User: The target is a nucleic acid-binding protein from Actinomycetes.

Target sequence: MGAARYDLPEPDAFTRPYWAAAAEGRLLIRRCADCGRAHHYPREFCPYCWSERVGWEEASGRATLYTWSTVHRNDLPPFGERTPYTAAVVDLAEGPRMMTQVVECAEAELAAGMPLRVTFREGNPVFGPEGESRS

Starting minibinder sequence: GKRYIEFDLRVAEDKREEALAEWQRMMREEGGFFPIPIPPGVPLVLESVEERFDPKMKFYTLHLRFSFEVNQ

In silico complex, binder last:
């Protein structure tokens, strides 16, 4: 039947809103009502203060590049056909860090702190250079 | 069978240990599926780290090779 895929998890009842939003081109994050901090991949509790008062928030989609790597081999489908690709950790404007892929940018042009904007590829949020941020 | 993930991590000369620790943390904690997935419940084994320093650009490149077993 279909080949196994490791680039999209099976959504459960808790994570379904995150993936539904991604399919609509929206990046969701979780915001704690008690400490005010946000985190990226959804958890039922705030990972900072353990509060249960955590809600969904749509992120701006803006980020800055923290660090990156070139992935040369990944034997899990479908990543083997995508190598080499740029994996990265980015800082979302709302505060949390996120592991993602950088697209539409040559590796030689990557620089720490460069502005990035979310886009979506095959159900996943990925990031590309924010070309003309004011226009 | 045994599967592999290999990547080059670029780290500033004075941030080597900090950046490596952050990547290991993110790989374990941030969903574990994209863009470097780890199947749930499967130990990730660091097979090798090969380090190179670029004296012109003042960074290290860490070539990391991880392995894991897939029973199916």
């Amino acid at each position: 039947m279909g080949a196994a895929r490791y680039d999209l998890p099976e959504p459960d009842a808790f994570t379904r809103p995150y993936w539904a939003a991604a399919a609509e081109g929206r990046l969701l994050i979780r915001r704690c009502a008690d400490c005010g901090r946000a985190h990226h991949y959804p958890r039922e509790f705030c990972p900072y203060c353990w509060s249960e008062r955590v809600g969904w928030e749509e992120a701006s989609g803006r980020a800055t590049l923290y660090t990156w790597s070139t992935v040369h081999r990944n034997d899990l489908p479908p990543f083997g056909e995508r190598t080499p690709y740029t994996a990265a950790v980015v800082d979302l404007a709302e505060g949390p860090r996120m592991m993602t892929q950088v697209v539409e940018c040559a590796e030689a042009e990557l620089a720490a702190g460069m502005p990035l904007r979310v886009t979506f590829r095959e159900g996943n949020p990925v990031f590309g250079p924010e070309g003309e941020s004011r226009s | 069978g045994k599967r592999y993930i290999e990547f080059d991590l670029r780290v500033a000369e004075d941030k080597r240990e900090e950046a490596l620790a952050e990547w290991q943390r993110m790989m374990r904690e941030e969903g574990g599926f994209f863009p470097i997935p780890i199947p749930p419940g499967v130990p990730l084994v660091l097979e090798s780290v090969e380090e190179r320093f670029d004296p012109k650009m003042k960074f290290y490149t860490l070539h990391l090779r991880f392995s894991f077993e897939v029973n199916q």

Every structure and binding outcome here is computed rather than measured. What does the binder mutation W23L do?

Reply: The mutant is predicted to bind better and becomes the template. In the binder's helix, Trp23 lies against target residues Thr67 to Ser69, Ala87 to Val89, and Met99, whereas Leu23 only grazes Met99. Meanwhile, binder Phe7, Arg10 and Val11 gain contacts with target Ser69, Trp68 and Thr67, respectively, so the smaller residue may let the binder's first strand settle closer.

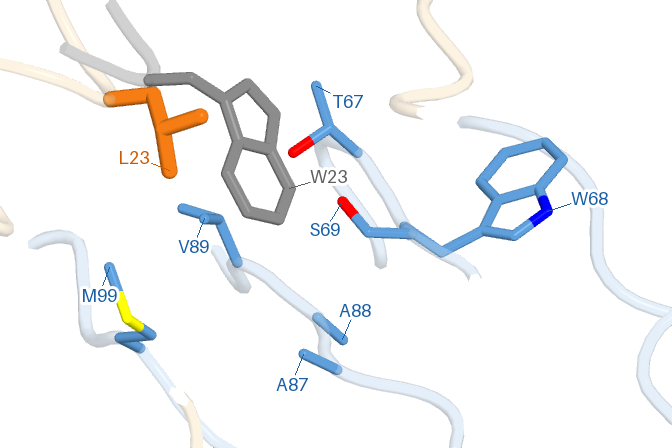
W23L near target Trp68, Val89 and Met99, with the old side chain gray, the new one orange and target residues blue. The close-ups each come from a single predicted structure, whose polar contacts are dashed; the text follows the consensus of the predictions, so the two can differ.

User: What about E22V, in the same helix?

Reply: It is predicted to be very harmful. Binder Glu22 forms a salt bridge with target Arg97, and the mutant cannot be placed reliably on the target. Both the lost charge and valine's low helix propensity could contribute.

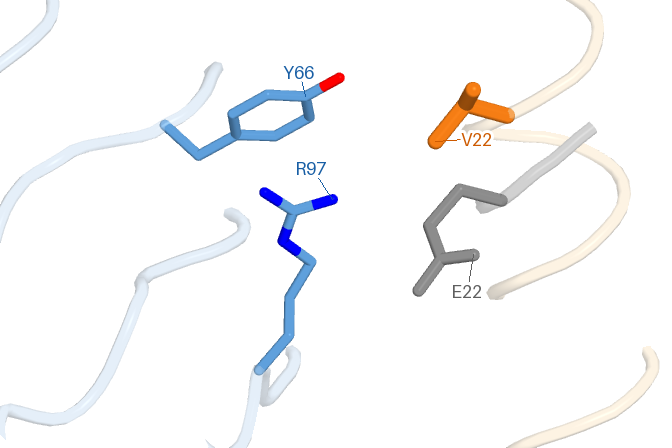
E22V beside target Tyr66 and Arg97.

User: How does R10W fare in the first strand?

Reply: This mutant is far inferior by the score. Tryptophan keeps the backbone pairing and contact with target Trp68 and adds a backbone hydrogen bond to target Thr67, but loses arginine's salt bridge to target Glu107. Binder Val11 and Pro39 also lose contacts. The charge pair probably matters more than added aromatic surface.

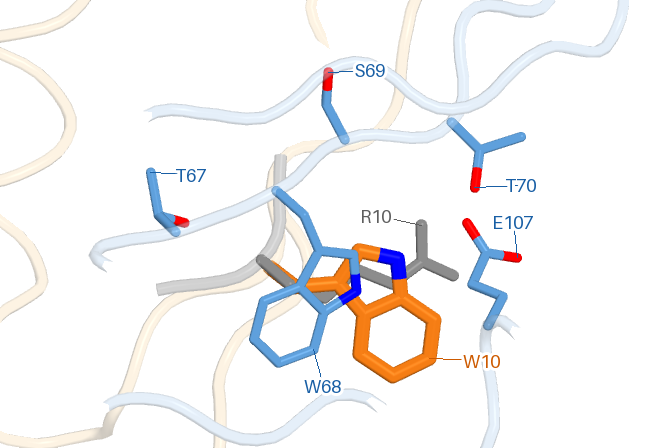
R10W with target Thr67, Trp68 and Glu107.

User: And E6L, along that strand?

Reply: It is predicted to bind worse. Like glutamate, leucine pairs with the backbone of target His72 and Arg73 and rests against Arg73, so the contacts leave the drop unexplained. An acid may simply suit that positively charged neighbor better.

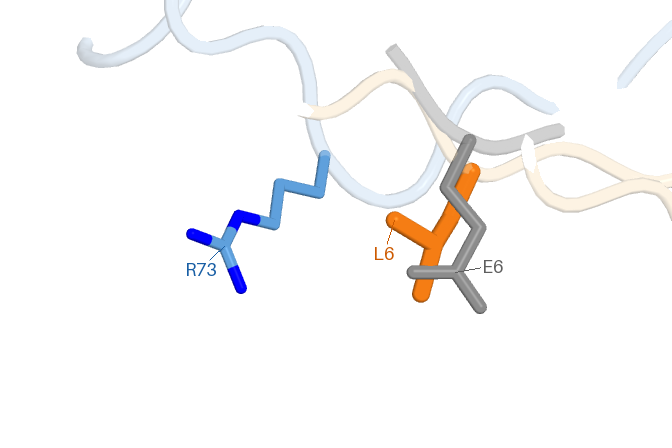
E6L next to target Arg73.

User: What happens with I5F?

Reply: Predicted binding is far worse. Ile5, in the binder's first strand, sits against target Asn74, and with phenylalanine no dependable complex emerges. The ring may be too bulky for the paired strands.

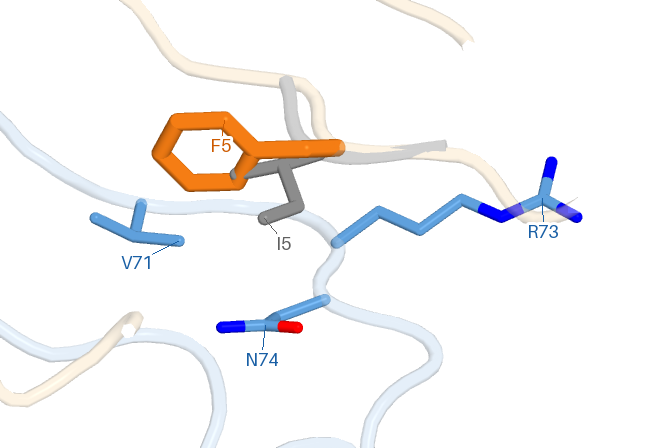
I5F near target Val71, Arg73 and Asn74.

User: What does F7E do?

Reply: It is predicted to be helpful, and joins W23L in the template. Glutamate preserves this strand position's contacts with target Ser69 and Val71 and adds a hydrogen bond to Ser69. Among other shifts, binder Glu6 gains a salt bridge to target Arg73, while binder Glu29 loses one to target Arg43. The benefit could come from the new bonds or from removing the ring.

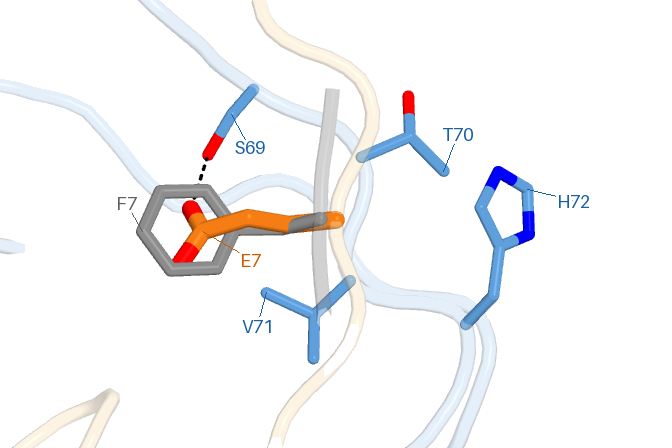
F7E alongside target Ser69 and Val71.

User: What if L23W now restores the tryptophan?

Reply: The score is about level, so the template keeps Leu23. Tryptophan regains its broad contact with the target, including Trp68, Val89 and Met99, while binder Glu22 loses packing against target Tyr66 and Arg97. Leucine's earlier advantage seems to depend on context, perhaps on having phenylalanine at binder position 7.

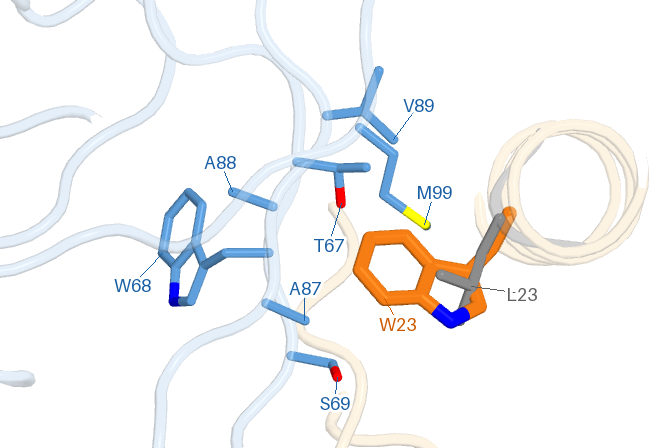
L23W among target Trp68, Ala87, Val89 and Met99.

User: How about F34L, in the binder's loop?

Reply: The mutant is predicted to bind about equally well and is not kept. Phenylalanine touches target Phe79, Gln101, Asn124 and Val126, while leucine reaches only Asn124. The ring's wider contacts apparently add little.

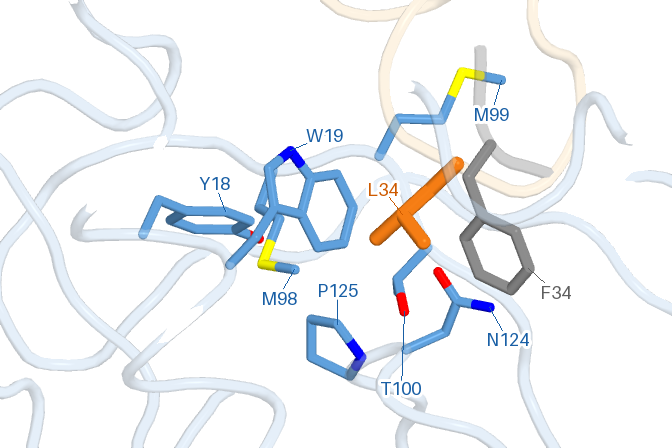
F34L near target Met99, Thr100 and Asn124.

User: And F33T, next door?

Reply: It is predicted to be harmless, without a gain, so the template stands. Binder Phe33 meets target Pro9, Trp19 and Tyr41, and threonine retains just Tyr41. A large aromatic residue seems optional here.

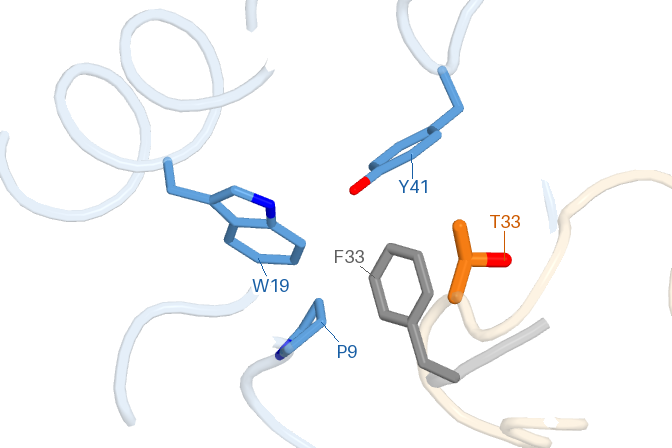
F33T with target Pro9, Trp19 and Tyr41.

User: What about F34T?

Reply: This mutant is superior by the score and becomes the template. Threonine trades the ring's contacts for one with target Met99, which binder Leu23 also engages as binder Met27 eases away. The salt bridge to target Arg97 passes from binder Glu22 to Glu18. Since leucine makes no difference at this position, threonine's smaller size, polarity or branching may be what permits the rearrangement.

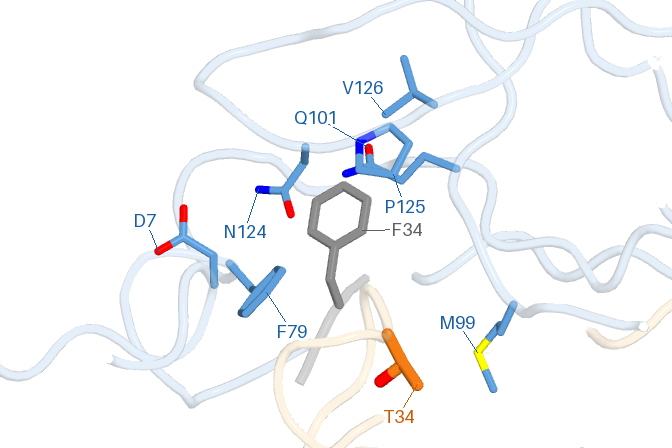
F34T amid target Phe79, Met99, Gln101 and Asn124.

User: How does I5V compare?

Reply: Predicted binding is essentially unchanged, and the template keeps Ile5. Valine contacts target Asn74 just as isoleucine does. Given the phenylalanine result, this strand position appears to suit compact, beta-branched side chains.

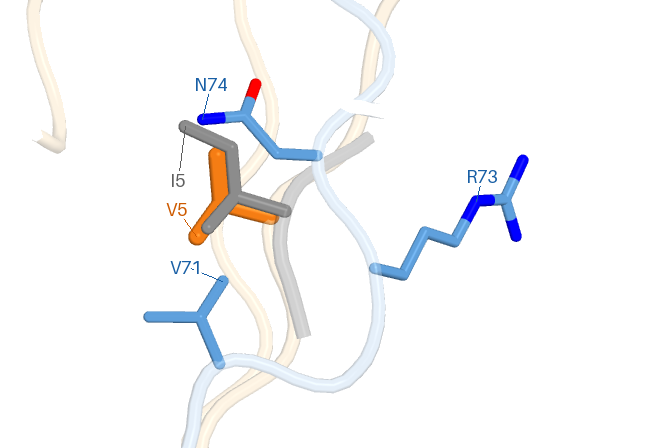
I5V beside target Val71, Arg73 and Asn74.

User: What does E30D do in the helix?

Reply: The mutation is predicted to be neutral and is not carried forward. The shorter acid maintains contact with target Tyr41 and adds a salt bridge to target Arg43. That bridge brings no evident benefit, perhaps because water competes for surface charges.

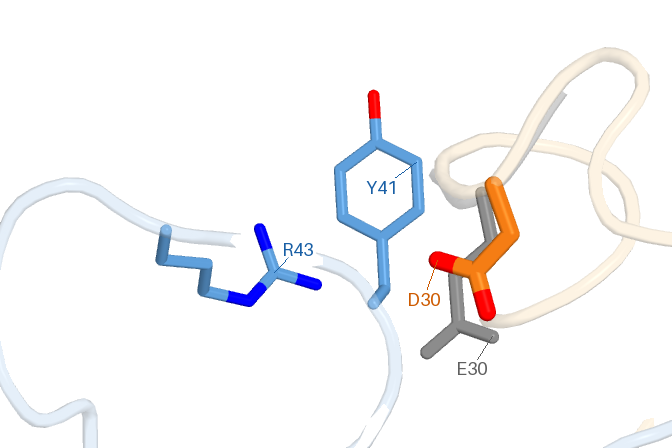
E30D with target Tyr41 and Arg43.

User: And E30F, at the same position?

Reply: That one is predicted to be harmful. Despite its size, phenylalanine only brushes target Tyr41, and binder Phe33 and Thr34 lose their respective contacts with target Thr15 and Met99. Either acid is tolerated, so a bulky, uncharged ring may unsettle the adjoining loop.

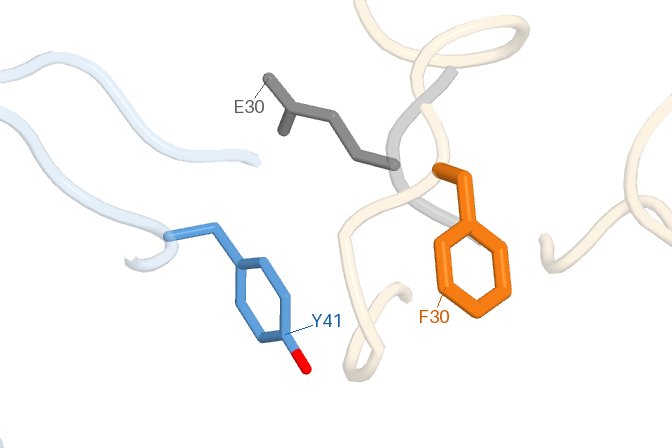
E30F next to target Tyr41.

User: Back in the strand, what about E7L?

Reply: It is roughly equal by the score, so Glu7 stays in the template. Leucine touches target Ser69 and Val71 but gives up the hydrogen bond to Ser69. This suggests that F7E owes more to shedding the ring than to making that bond.

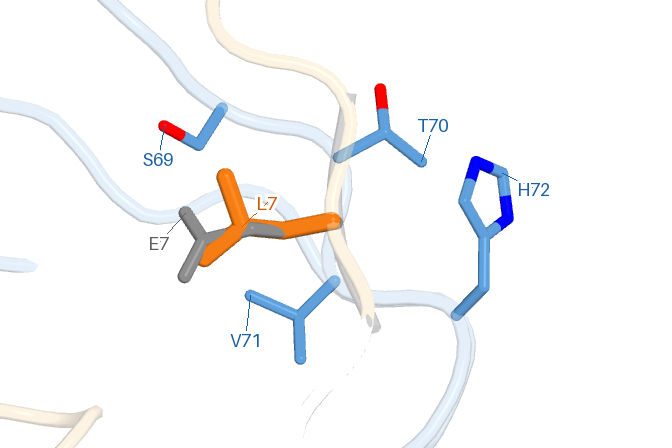
E7L alongside target Ser69 and Val71.

User: How does E18L fare?

Reply: The mutant is predicted to bind worse. From the binder's helix, Glu18 hydrogen-bonds to target Tyr66 and forms a salt bridge with target Arg97. Leucine can do neither and scarcely reaches Tyr66, which probably accounts for the decline.

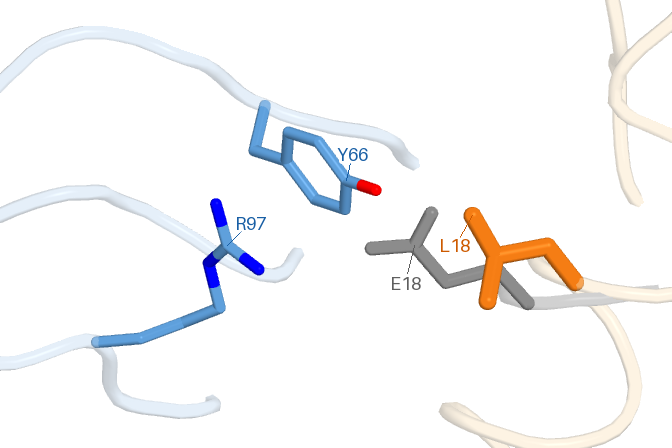
E18L near target Tyr66 and Arg97.

User: What happens with M27F?

Reply: It is inferior by the score. Phenylalanine at this helix position makes fuller contact with target Met99 than methionine does, but binder Thr34 loses its own contact there. The bridge to target Arg97 also shifts from binder Glu18 back to Glu22. The ring may undo part of the arrangement that accompanies F34T.

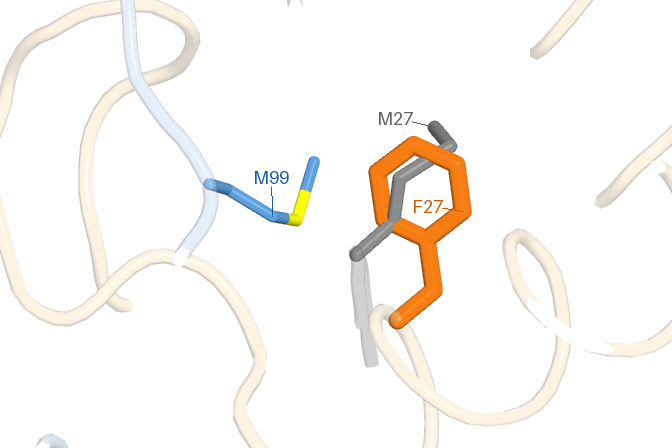
M27F by target Met99, with the old binder laid onto the new pose.

User: Which design ranks highest overall?

Reply: The template carrying F7E, W23L and F34T is predicted to bind far better than the start, and its modelled interface is confident.

Its sequence is: GKRYIEEDLRVAEDKREEALAELQRMMREEGGFTPIPIPPGVPLVLESVEERFDPKMKFYTLHLRFSFEVNQ

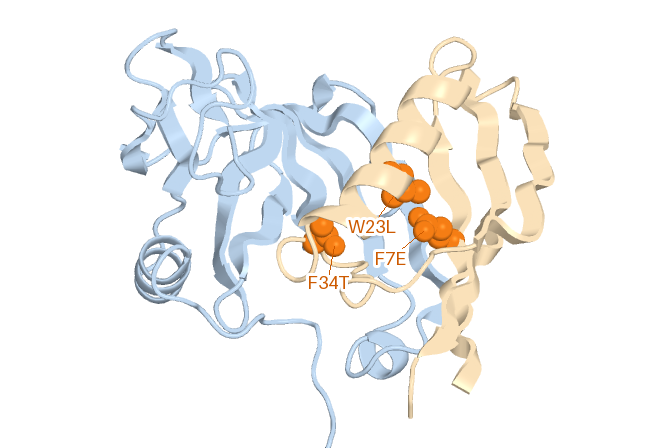
The whole final complex, with the target pale blue, the binder pale orange and side chains that differ from the start as orange spheres.

User: What does this target want from a binder?

Reply: The predictions favor a binder strand, spanning positions 4 to 10, that pairs with the target backbone between Trp68 and Asp75. Along it, they prefer isoleucine or valine at 5, glutamate at 6 beside target Arg73, glutamate or leucine at 7, and arginine at 10 for target Glu107.

In the binder's helix, they favor glutamates at 18 and 22 near target Arg97, and either acid at 30. Binder Leu23, Met26, Pro35 and Ile36 cover the hydrophobic patch around target Met99, though of these only position 23 is varied, and it also accepts tryptophan once Glu7 is present. In the binder's loop, threonine is preferred at 34 and tolerated at 33.

The predictions argue against phenylalanine at binder positions 5, 7, 27 and 30, and against swapping the charges at 6, 10, 18 or 22 for hydrophobic side chains.